Student: The site on this target, a cyclase from Actinomycetota, has a proline in a loop just past a helix, offering a small nonpolar ring and no backbone NH. Here is the target sequence, which may be a single domain: MTTLRIEHPTPDYDAWKQVFDADPLGREQSGVRGYRILRSVGDPTLVMIDLDFDSAGEAESFLTRLRVLWQSNPLLTGNPKARVVETAESKDY

The starting binder is this nanobody: QVQLQESGGGLVQAGGSLRLSCTVSGRNIILKASGWFRQAAGKGREFVAAMNWDVDISYHTDSVKGRFTISKDSAKNTMYLQMNSLKPEDTAVYYCAHRYRDRDDGNGQPTVNWGQGTQVTVSS

Structure prediction before any mutation:
Amino acid sequence: MTTLRIEHPTPDYDAWKQVFDADPLGREQSGVRGYRILRSVGDPTLVMIDLDFDSAGEAESFLTRLRVLWQSNPLLTGNPKARVVETAESKDY
Amino acid sequence: QVQLQESGGGLVQAGGSLRLSCTVSGRNIILKASGWFRQAAGKGREFVAAMNWDVDISYHTDSVKGRFTISKDSAKNTMYLQMNSLKPEDTAVYYCAHRYRDRDDGNGQPTVNWGQGTQVTVSS
């Protein structure tokens, strides 16, 4: 499983979430199998998003489109950081 | 200090049109991205439209596509929302938000400011 991991600050999570929910790129149609939105316990401005894909190629292609879209998002107060990663190990306890 | 002024709200009949304006004033402002949000009474805030100031990129939420158009006048630091074919469901307080940075601080993080809101009421 390939994951696109994103993080960025926002000054207003609820407003940011409305832009995310509008889904302007069509996540499912672009190959996103699922996502997780994570919030830092210690930093309420920090949002982290994992987007899961079947392949690194799909993740990189979507990231290219996201970088264009981020230029228009008024709720991003810092430059987003993003990495395409693969699960090396997973364990349930 | 950066200040935002929304205008253009009001009462309009269903099927009518309004144009909202949001003007940013302040020293050394470079606008980066801006958008419109709305909040109906008793509801959460909803995204409406967003745009970039440097490149011609914009997008709208699905419920307003084809009816609303976001635009800009860079010489006046003013963003617009042209609202056509208005429906009672469009009744809300409309807010602008701007992401900007200081012209003299190329390494600084962008800042986001919100307007005070302008009421749009669409009667049937």
């Amino acid at each position: 499983m390939t994951t696109l991991r994103i993080e960025h600050p926002t000054p207003d999570y609820d407003a940011w979430k409305q832009v995310f929910d509008a889904d302007p790129l069509g996540r499912e149609q672009s190959g996103v199998r699922g996502y997780r939105i994570l919030r830092s316990v210690g930093d309420p401005t920090l949002v982290m998003i994992d987007l899961d894909f079947d392949s690194a190629g799909e993740a990189e292609s979507f990231l290219t489109r996201l970088r264009v879209l981020w230029q228009s998002n008024p709720l991003l107060t810092g430059n987003p950081k993003a990495r395409v990663v693969e699960t090396a190990e997973s364990k349930d306890y | 200090q950066v200040q935002l002024q929304e205008s253009g709200g009001g009462l309009v009949q269903a099927g009518g049109s309004l144009r909202l304006s949001c003007t940013v004033s302040g020293r050394n402002i470079i606008l980066k991205a801006s958008g419109w949000f709305r909040q109906a009474a008793g509801k959460g805030r909803e995204f409406v439209a967003a745009m970039n100031w440097d490149v011609d990129i914009s997008y709208h939420t699905d419920s307003v596509k084809g009816r609303f158009t976001i635009s800009k006048d860079s010489a006046k630091n003013t963003m617009y929302l042209q609202m056509n074919s208005l429906k009672p469901e469009d009744t809300a307080v409309y807010y602008c938000a701007h992401r900007y940075r200081d012209r003299d601080d190329g390494n600084g993080q962008p800042t986001v400011n919100w307007g005070q809101g302008t009421q749009v009421t669409v009667s049937s």

How do they meet?

Tutor: The structures and outcomes here all come from models, and none has been checked by experiment. Numbering is sequential along each chain, with no antibody scheme. That proline is the target's Pro74, and the nanobody's CDR loops gather around the stretch from Val68 to Thr77 that contains it. Framework residues Phe37, Phe47 and Trp114 lie against the target helix carrying Ala15 and Val19. Each mutant is compared with the parent, the best design so far.

Student: Take Y59D. The binder's Tyr59, in CDR2, rests on the target's Val19, Pro24, Leu69 and Ser72.

Tutor: It comes out far behind in the prediction, with no reliable binding pose. A short, charged side chain probably cannot replace a ring on this mostly nonpolar patch.

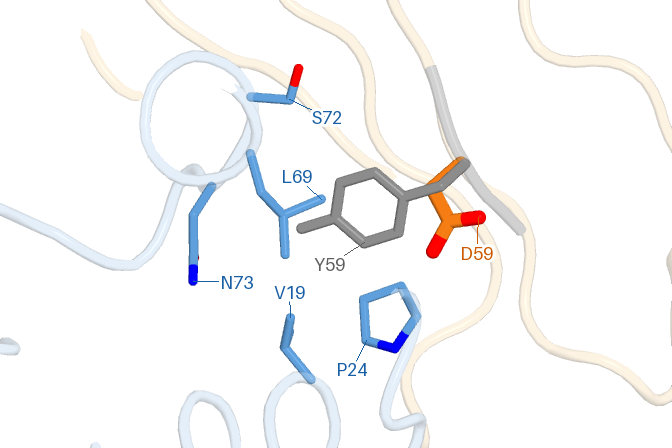
Y59D overlaid on the parent's pose near Val19, Pro24, Leu69 and Ser72, with the old side chain gray, the new one orange and target residues blue. The close-ups each come from a single predicted structure, whose polar contacts are dashed; the text counts only contacts that most of the models share.

Student: And Y59K, replacing the same ring on the same patch?

Tutor: That is expected to hurt badly, and again the pose is uncertain. Since both charges fare poorly, the likely problem is losing the ring and burying a charge of either sign.

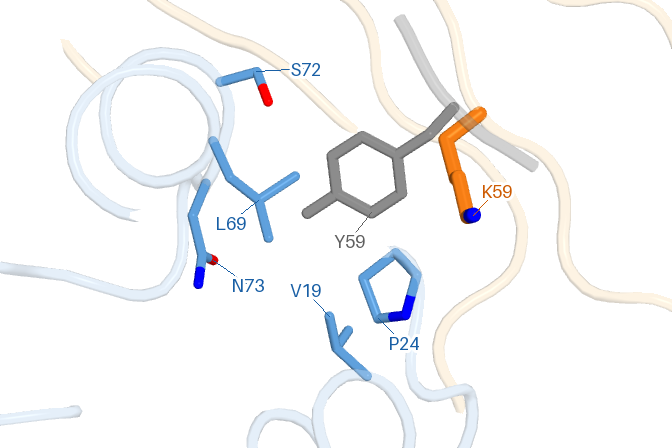
Y59K beside the target's Val19, Pro24, Leu69 and Ser72.

Student: What about A97T? Ala97, at the base of CDR3, only grazes the target's Pro74.

Tutor: This mutant is superior by the score and becomes the parent. Thr97 sits against Pro74, its extra bulk probably filling a gap beside the ring.

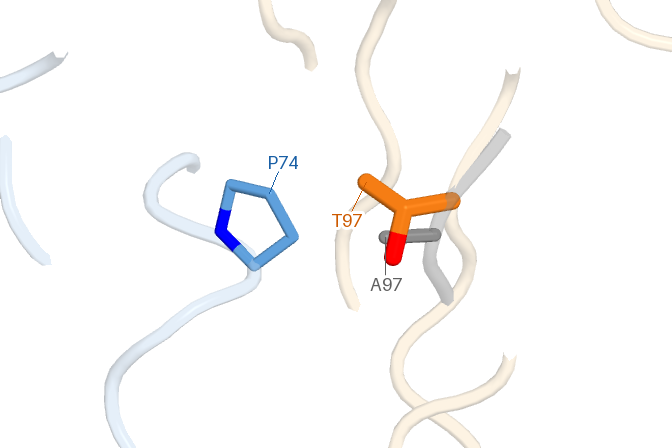
A97T next to the target's Pro74.

Student: S58K alters a CDR2 serine that just brushes the target's Ser72.

Tutor: It is expected to hurt. Lysine brushes Ser72 just as lightly, so the contacts offer no explanation.

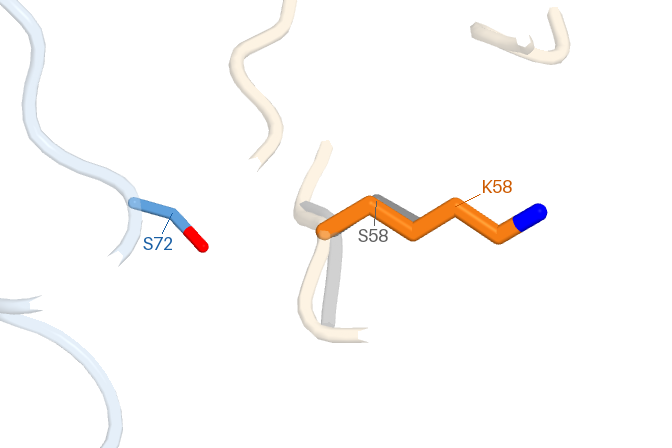
S58K near the target's Ser72.

Student: How does V112F fare? Val112, in CDR3, leans on the target's Pro11.

Tutor: The prediction puts it level with the parent, so valine stays. Phenylalanine keeps Pro11 and also reaches the target's Pro74 and Leu75. More contact does not automatically make a better design.

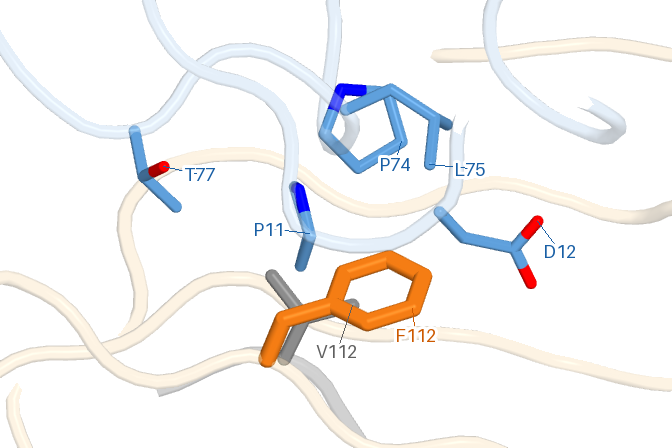
V112F among the target's Pro11, Pro74 and Leu75.

Student: Y59W puts another aromatic where tyrosine covers the target's Val19, Pro24, Leu69 and Ser72.

Tutor: It comes out behind, though by less than the charged replacements. Tryptophan covers the nonpolar patch, adds the target's Ala22 and hydrogen bonds to Ser72. However, the backbones of the binder's Asn52 and Ile57 lose their hydrogen bonds to Ser72, and Ile57 now touches the target's Gln71. The larger ring may nudge CDR2 out of place.

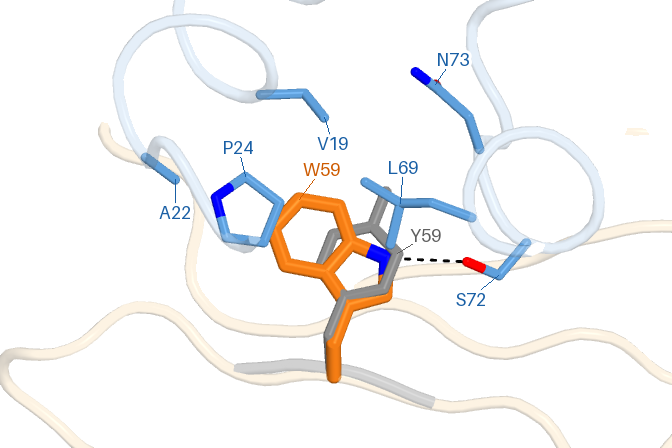
Y59W with the target's Val19, Ala22, Pro24, Leu69 and Ser72.

Student: In CDR1, Ala33 nestles against the target's Ser72 and Pro74. What does A33E do?

Tutor: It is far inferior by the score, and no convincing pose emerges. The spot probably lacks both room for glutamate and a partner for its charge.

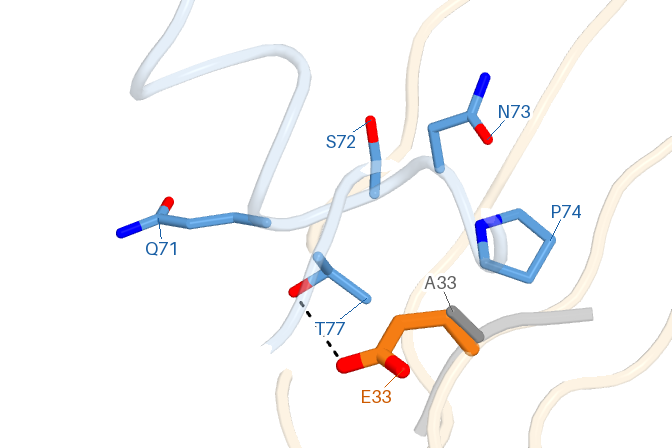
A33E beside the target's Gln71, Ser72, Asn73 and Pro74.

Student: M51H changes a CDR2 methionine that hardly meets the target's Ser72.

Tutor: The prediction puts it far behind, without a dependable pose. So faint a contact cannot account for that. This position usually faces a nanobody's core, so methionine may support CDR2 from within.

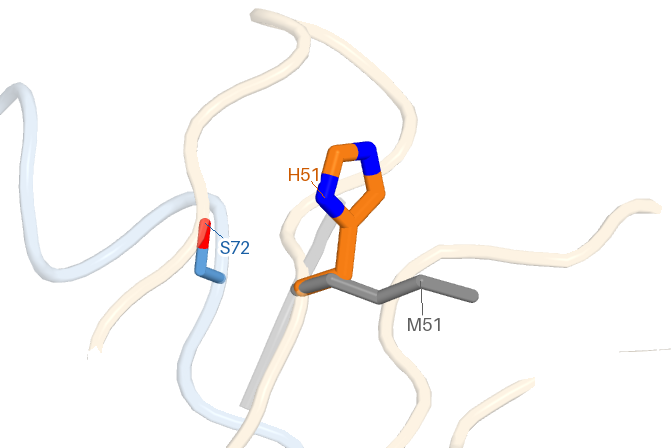
M51H overlaid on the parent's pose near the target's Ser72.

Student: And M51S, a smaller residue at that same glancing contact?

Tutor: It is inferior by the score, though less severely. Serine still skims the target's Ser72. It may leave a hollow inside the binder, which would be easier to tolerate than a rigid polar ring.

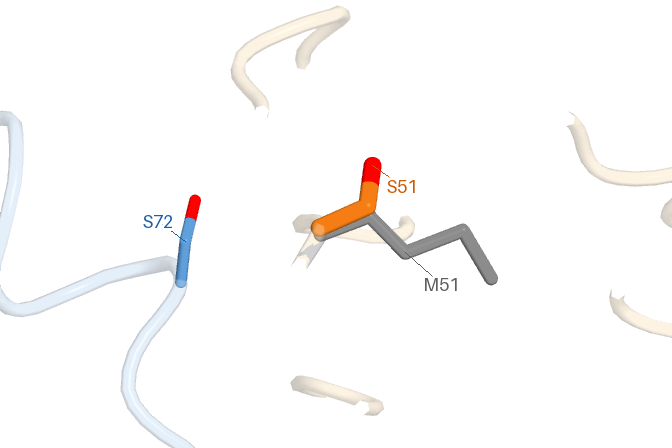
M51S near the target's Ser72.

Student: Ser34, in CDR1, lies at the fringe of the target's Ser72 and Pro74. What happens with S34V?

Tutor: It is expected to hurt a great deal. Valine makes no consistent target contact, the binder's Ile57 lets go of the target's Val68 and Ser72, and Tyr59 also leaves Ser72. Serine's small size or hydroxyl may help position the neighboring loop.

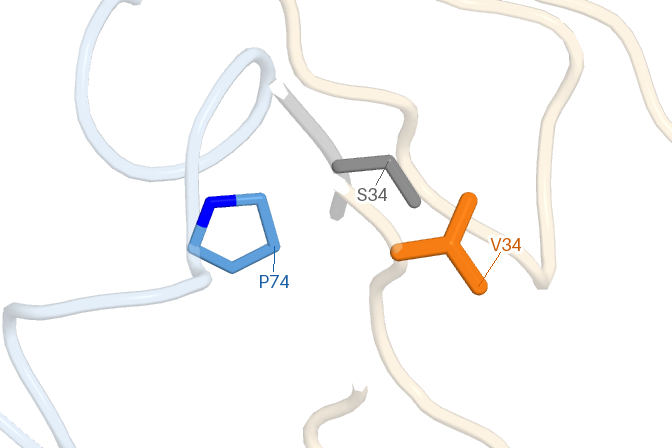
S34V near the target's Pro74.

Student: What of N52D? Asn52, in CDR2, touches the target's Gln71 and Ser72. It hydrogen bonds to the Gln71 backbone, and its own backbone bonds to Ser72.

Tutor: This one falls behind in the prediction. Aspartate still touches both residues, but those hydrogen bonds vanish, as does the one from the binder's Ile57 to Ser72. Asparagine's amide can donate to a backbone carbonyl and aspartate cannot, which probably matters here.

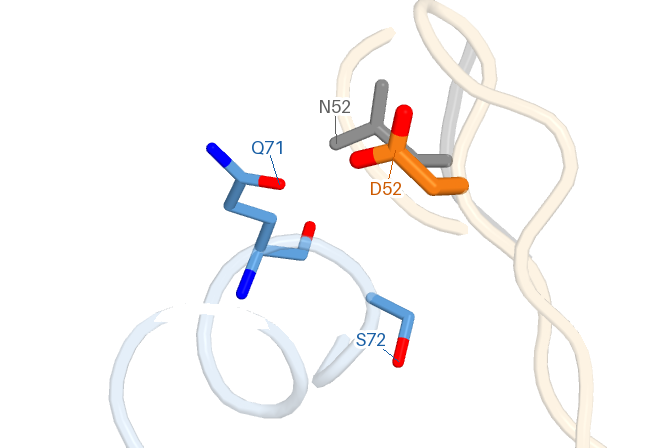
N52D against the target's Gln71 and Ser72.

Student: G35W replaces a CDR1 glycine that scarcely reaches the target's Pro74.

Tutor: By the score, it is inferior. Tryptophan hydrogen bonds to the Pro74 backbone and lies on the target's Pro74 and Thr77, but the binder adopts a different pose. The original arrangement probably has no space for so large a ring.

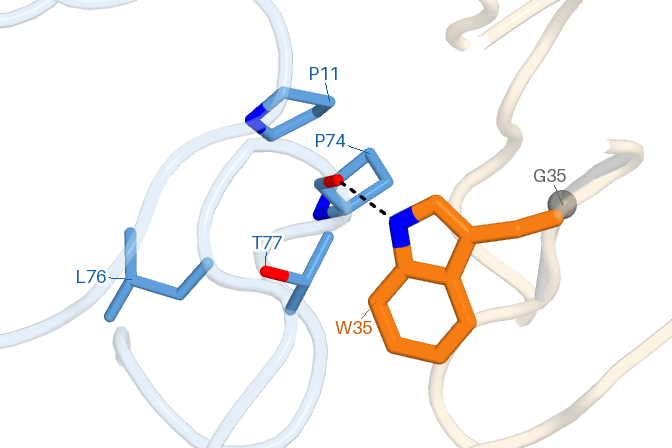
G35W near the target's Pro74 and Thr77, with the parent overlaid on the mutant's pose.

Student: And P110N? In the current parent, Pro110 of CDR3 makes only faint contact with the target's Thr77.

Tutor: It comes out ahead in the prediction and is carried forward alongside A97T. Asn110 settles against Thr77, although the binder's Ala33 eases off the target's Pro74. A polar side chain may suit that threonine, or removing proline may let CDR3 relax.

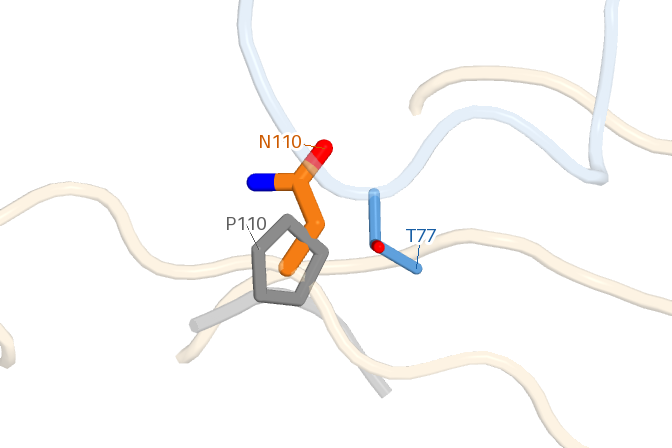
P110N beside the target's Thr77.

Student: V112Y goes back to the valine resting on the target's Pro11.

Tutor: That is expected to hurt. Tyrosine touches the target's Pro11, Asp12, Pro74 and Leu75, while the binder's Ala33 regains Pro74 and Arg99 reaches Thr77. Those gains don't explain the outcome. Phenylalanine is neutral in the earlier parent, so the hydroxyl may be awkward to accommodate.

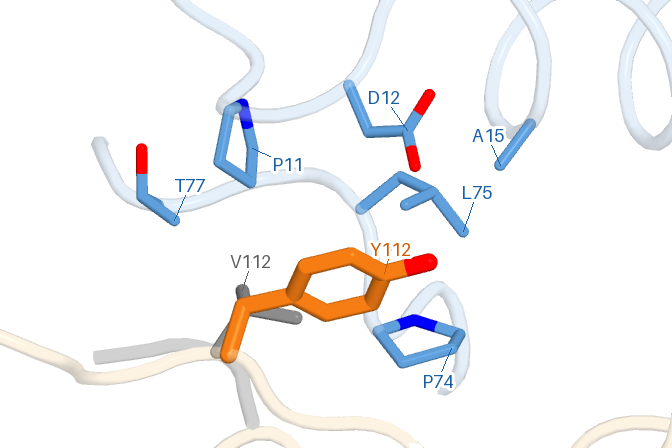
V112Y among the target's Pro11, Asp12, Pro74 and Leu75.

Student: Consider R99T. Arg99, in CDR3, lies on the target's Pro74 and hydrogen bonds to the backbone of Gln71, Asn73 and Leu76.

Tutor: The mutant is inferior by the score. Threonine bonds only to the Pro74 backbone, and the binder's Ala33 returns to that proline. Arginine's long reach and multiple donors probably suit the loop's carbonyls in a way threonine cannot match.

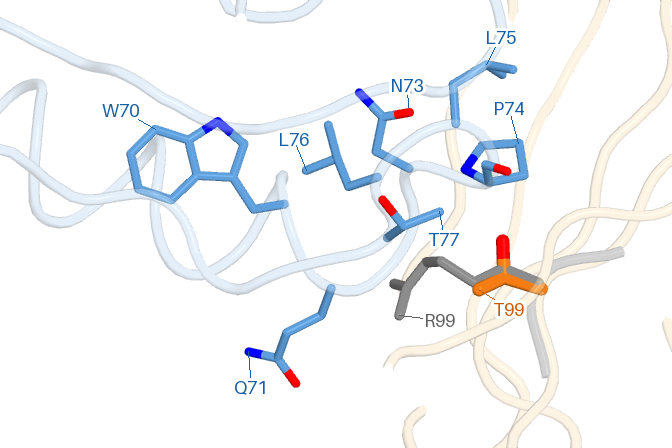
R99T facing the target's Gln71, Asn73, Pro74 and Leu76.

Student: What about S34M, at the serine bordering the target's Ser72 and Pro74?

Tutor: It lands far behind in the prediction. Methionine's contacts are just as marginal, and the binder's Ala33 picks up Pro74, so the interface gives no clear reason. Like valine, it is larger and lacks the hydroxyl, which may disturb the binder's own structure.

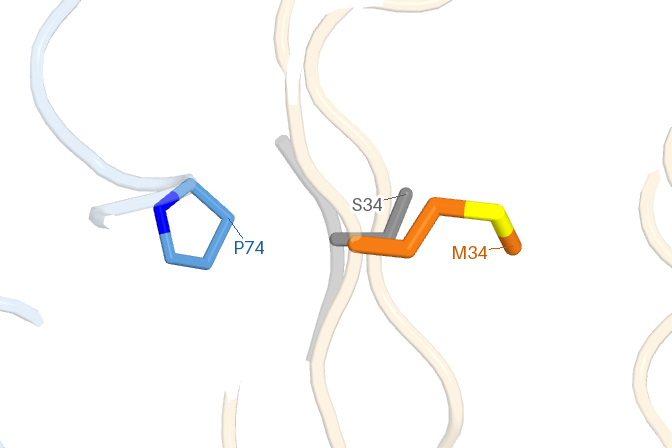
S34M near the target's Pro74.

Student: A50Q lengthens a CDR2 alanine that sits just at the edge of the target's Ser72 and Pro74.

Tutor: It is expected to help, and the parent takes it on. Gln50 fits against both residues and hydrogen bonds to Ser72. The binder's Tyr59 trades the target's Val19 for Leu25, and the backbones of Asn52 and Ile57 give up their bonds to Ser72. Those bonds seem dispensable when glutamine engages the serine directly.

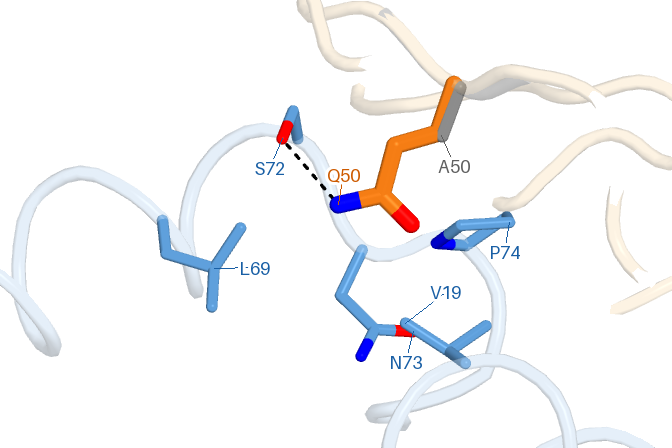
A50Q with the target's Val19, Leu69, Ser72 and Pro74.

Student: Then Q50T, where glutamine now bonds to the target's Ser72 and touches Pro74?

Tutor: It comes out behind in the prediction. Threonine keeps Pro74 but loses Ser72, while the binder's Ala33 meets Pro74 and Tyr59 meets Ser72. Like alanine, threonine is probably too short to make glutamine's hydrogen bond.

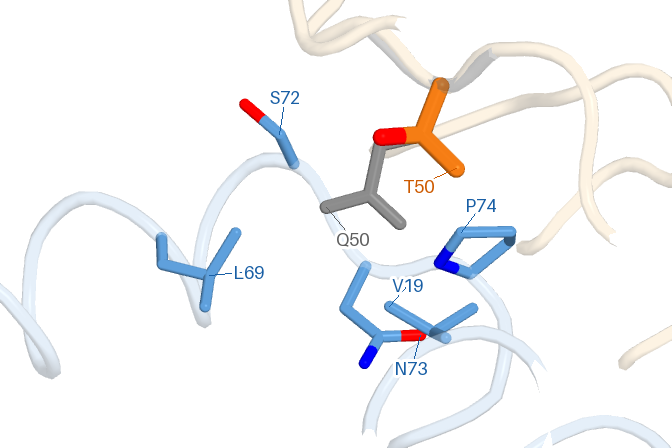
Q50T near the target's Ser72 and Pro74.

Student: And M51R, at the methionine that only skims the target's Ser72?

Tutor: It is much inferior by the score, with no trustworthy pose. Along with histidine and serine, this suggests that the position needs a nonpolar side chain, and that a charge there disrupts the binder's interior.

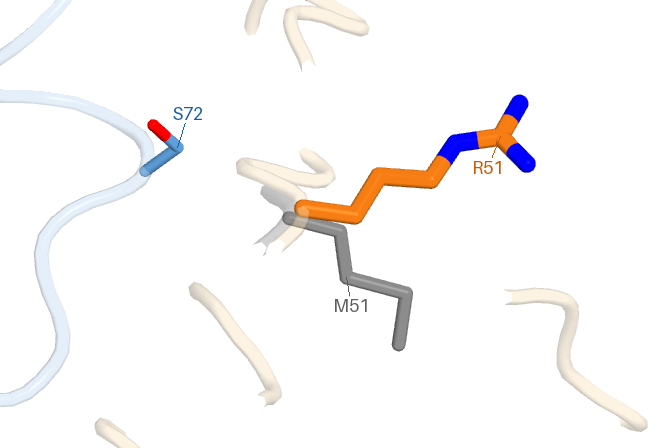
M51R overlaid on the parent's pose near the target's Ser72.

Student: Which design is best overall?

Tutor: The one carrying A50Q+A97T+P110N. It comes out far ahead of the start, and its interface is predicted with confidence. Its sequence is: QVQLQESGGGLVQAGGSLRLSCTVSGRNIILKASGWFRQAAGKGREFVAQMNWDVDISYHTDSVKGRFTISKDSAKNTMYLQMNSLKPEDTAVYYCTHRYRDRDDGNGQNTVNWGQGTQVTVSS

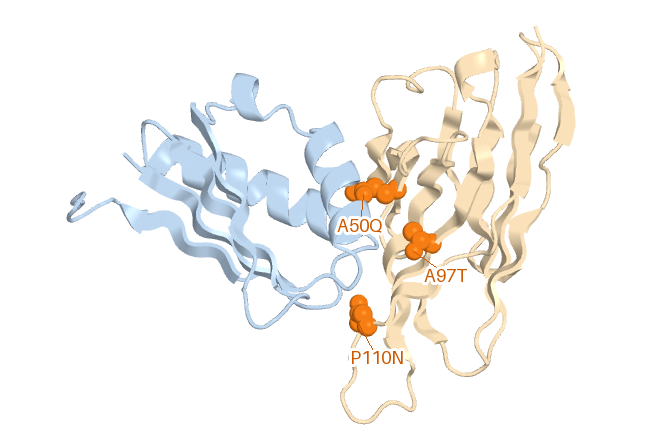
The final complex, with the target pale blue, the binder pale orange and side chains that differ from the start as orange spheres.

Student: So what does this target want from a binder?

Tutor: The predictions favor a close fit around the target's stretch from Gln71 to Thr77. On the binder, that means a long amide at 50 for Ser72, asparagine at 52 for the Gln71 backbone, and arginine at 99 for the loop backbone. Threonine at 97 suits Pro74, and asparagine at 110 suits Thr77. Tyrosine is the preferred cover at 59 for the target's Pro24, Leu25 and Leu69, and valine at 112 is enough for Pro11.

In the final model, the binder's Phe37, Phe47 and Trp114 supply nonpolar contact along the target's Ala15 to Ala22 helix, Ile57 rests on Val68, and Arg45 forms salt bridges with Asp12 and Asp14. No mutant probes those binder positions.

The predictions also favor keeping the binder's Ala33, Ser34 and Gly35 small and retaining Met51 and Ser58, even where they hardly touch the target. They disfavor charge at 59, acids at 33 and 52, polar replacements at 51, and larger rings at 35, 59 or 112, whose added contacts bring no predicted gain.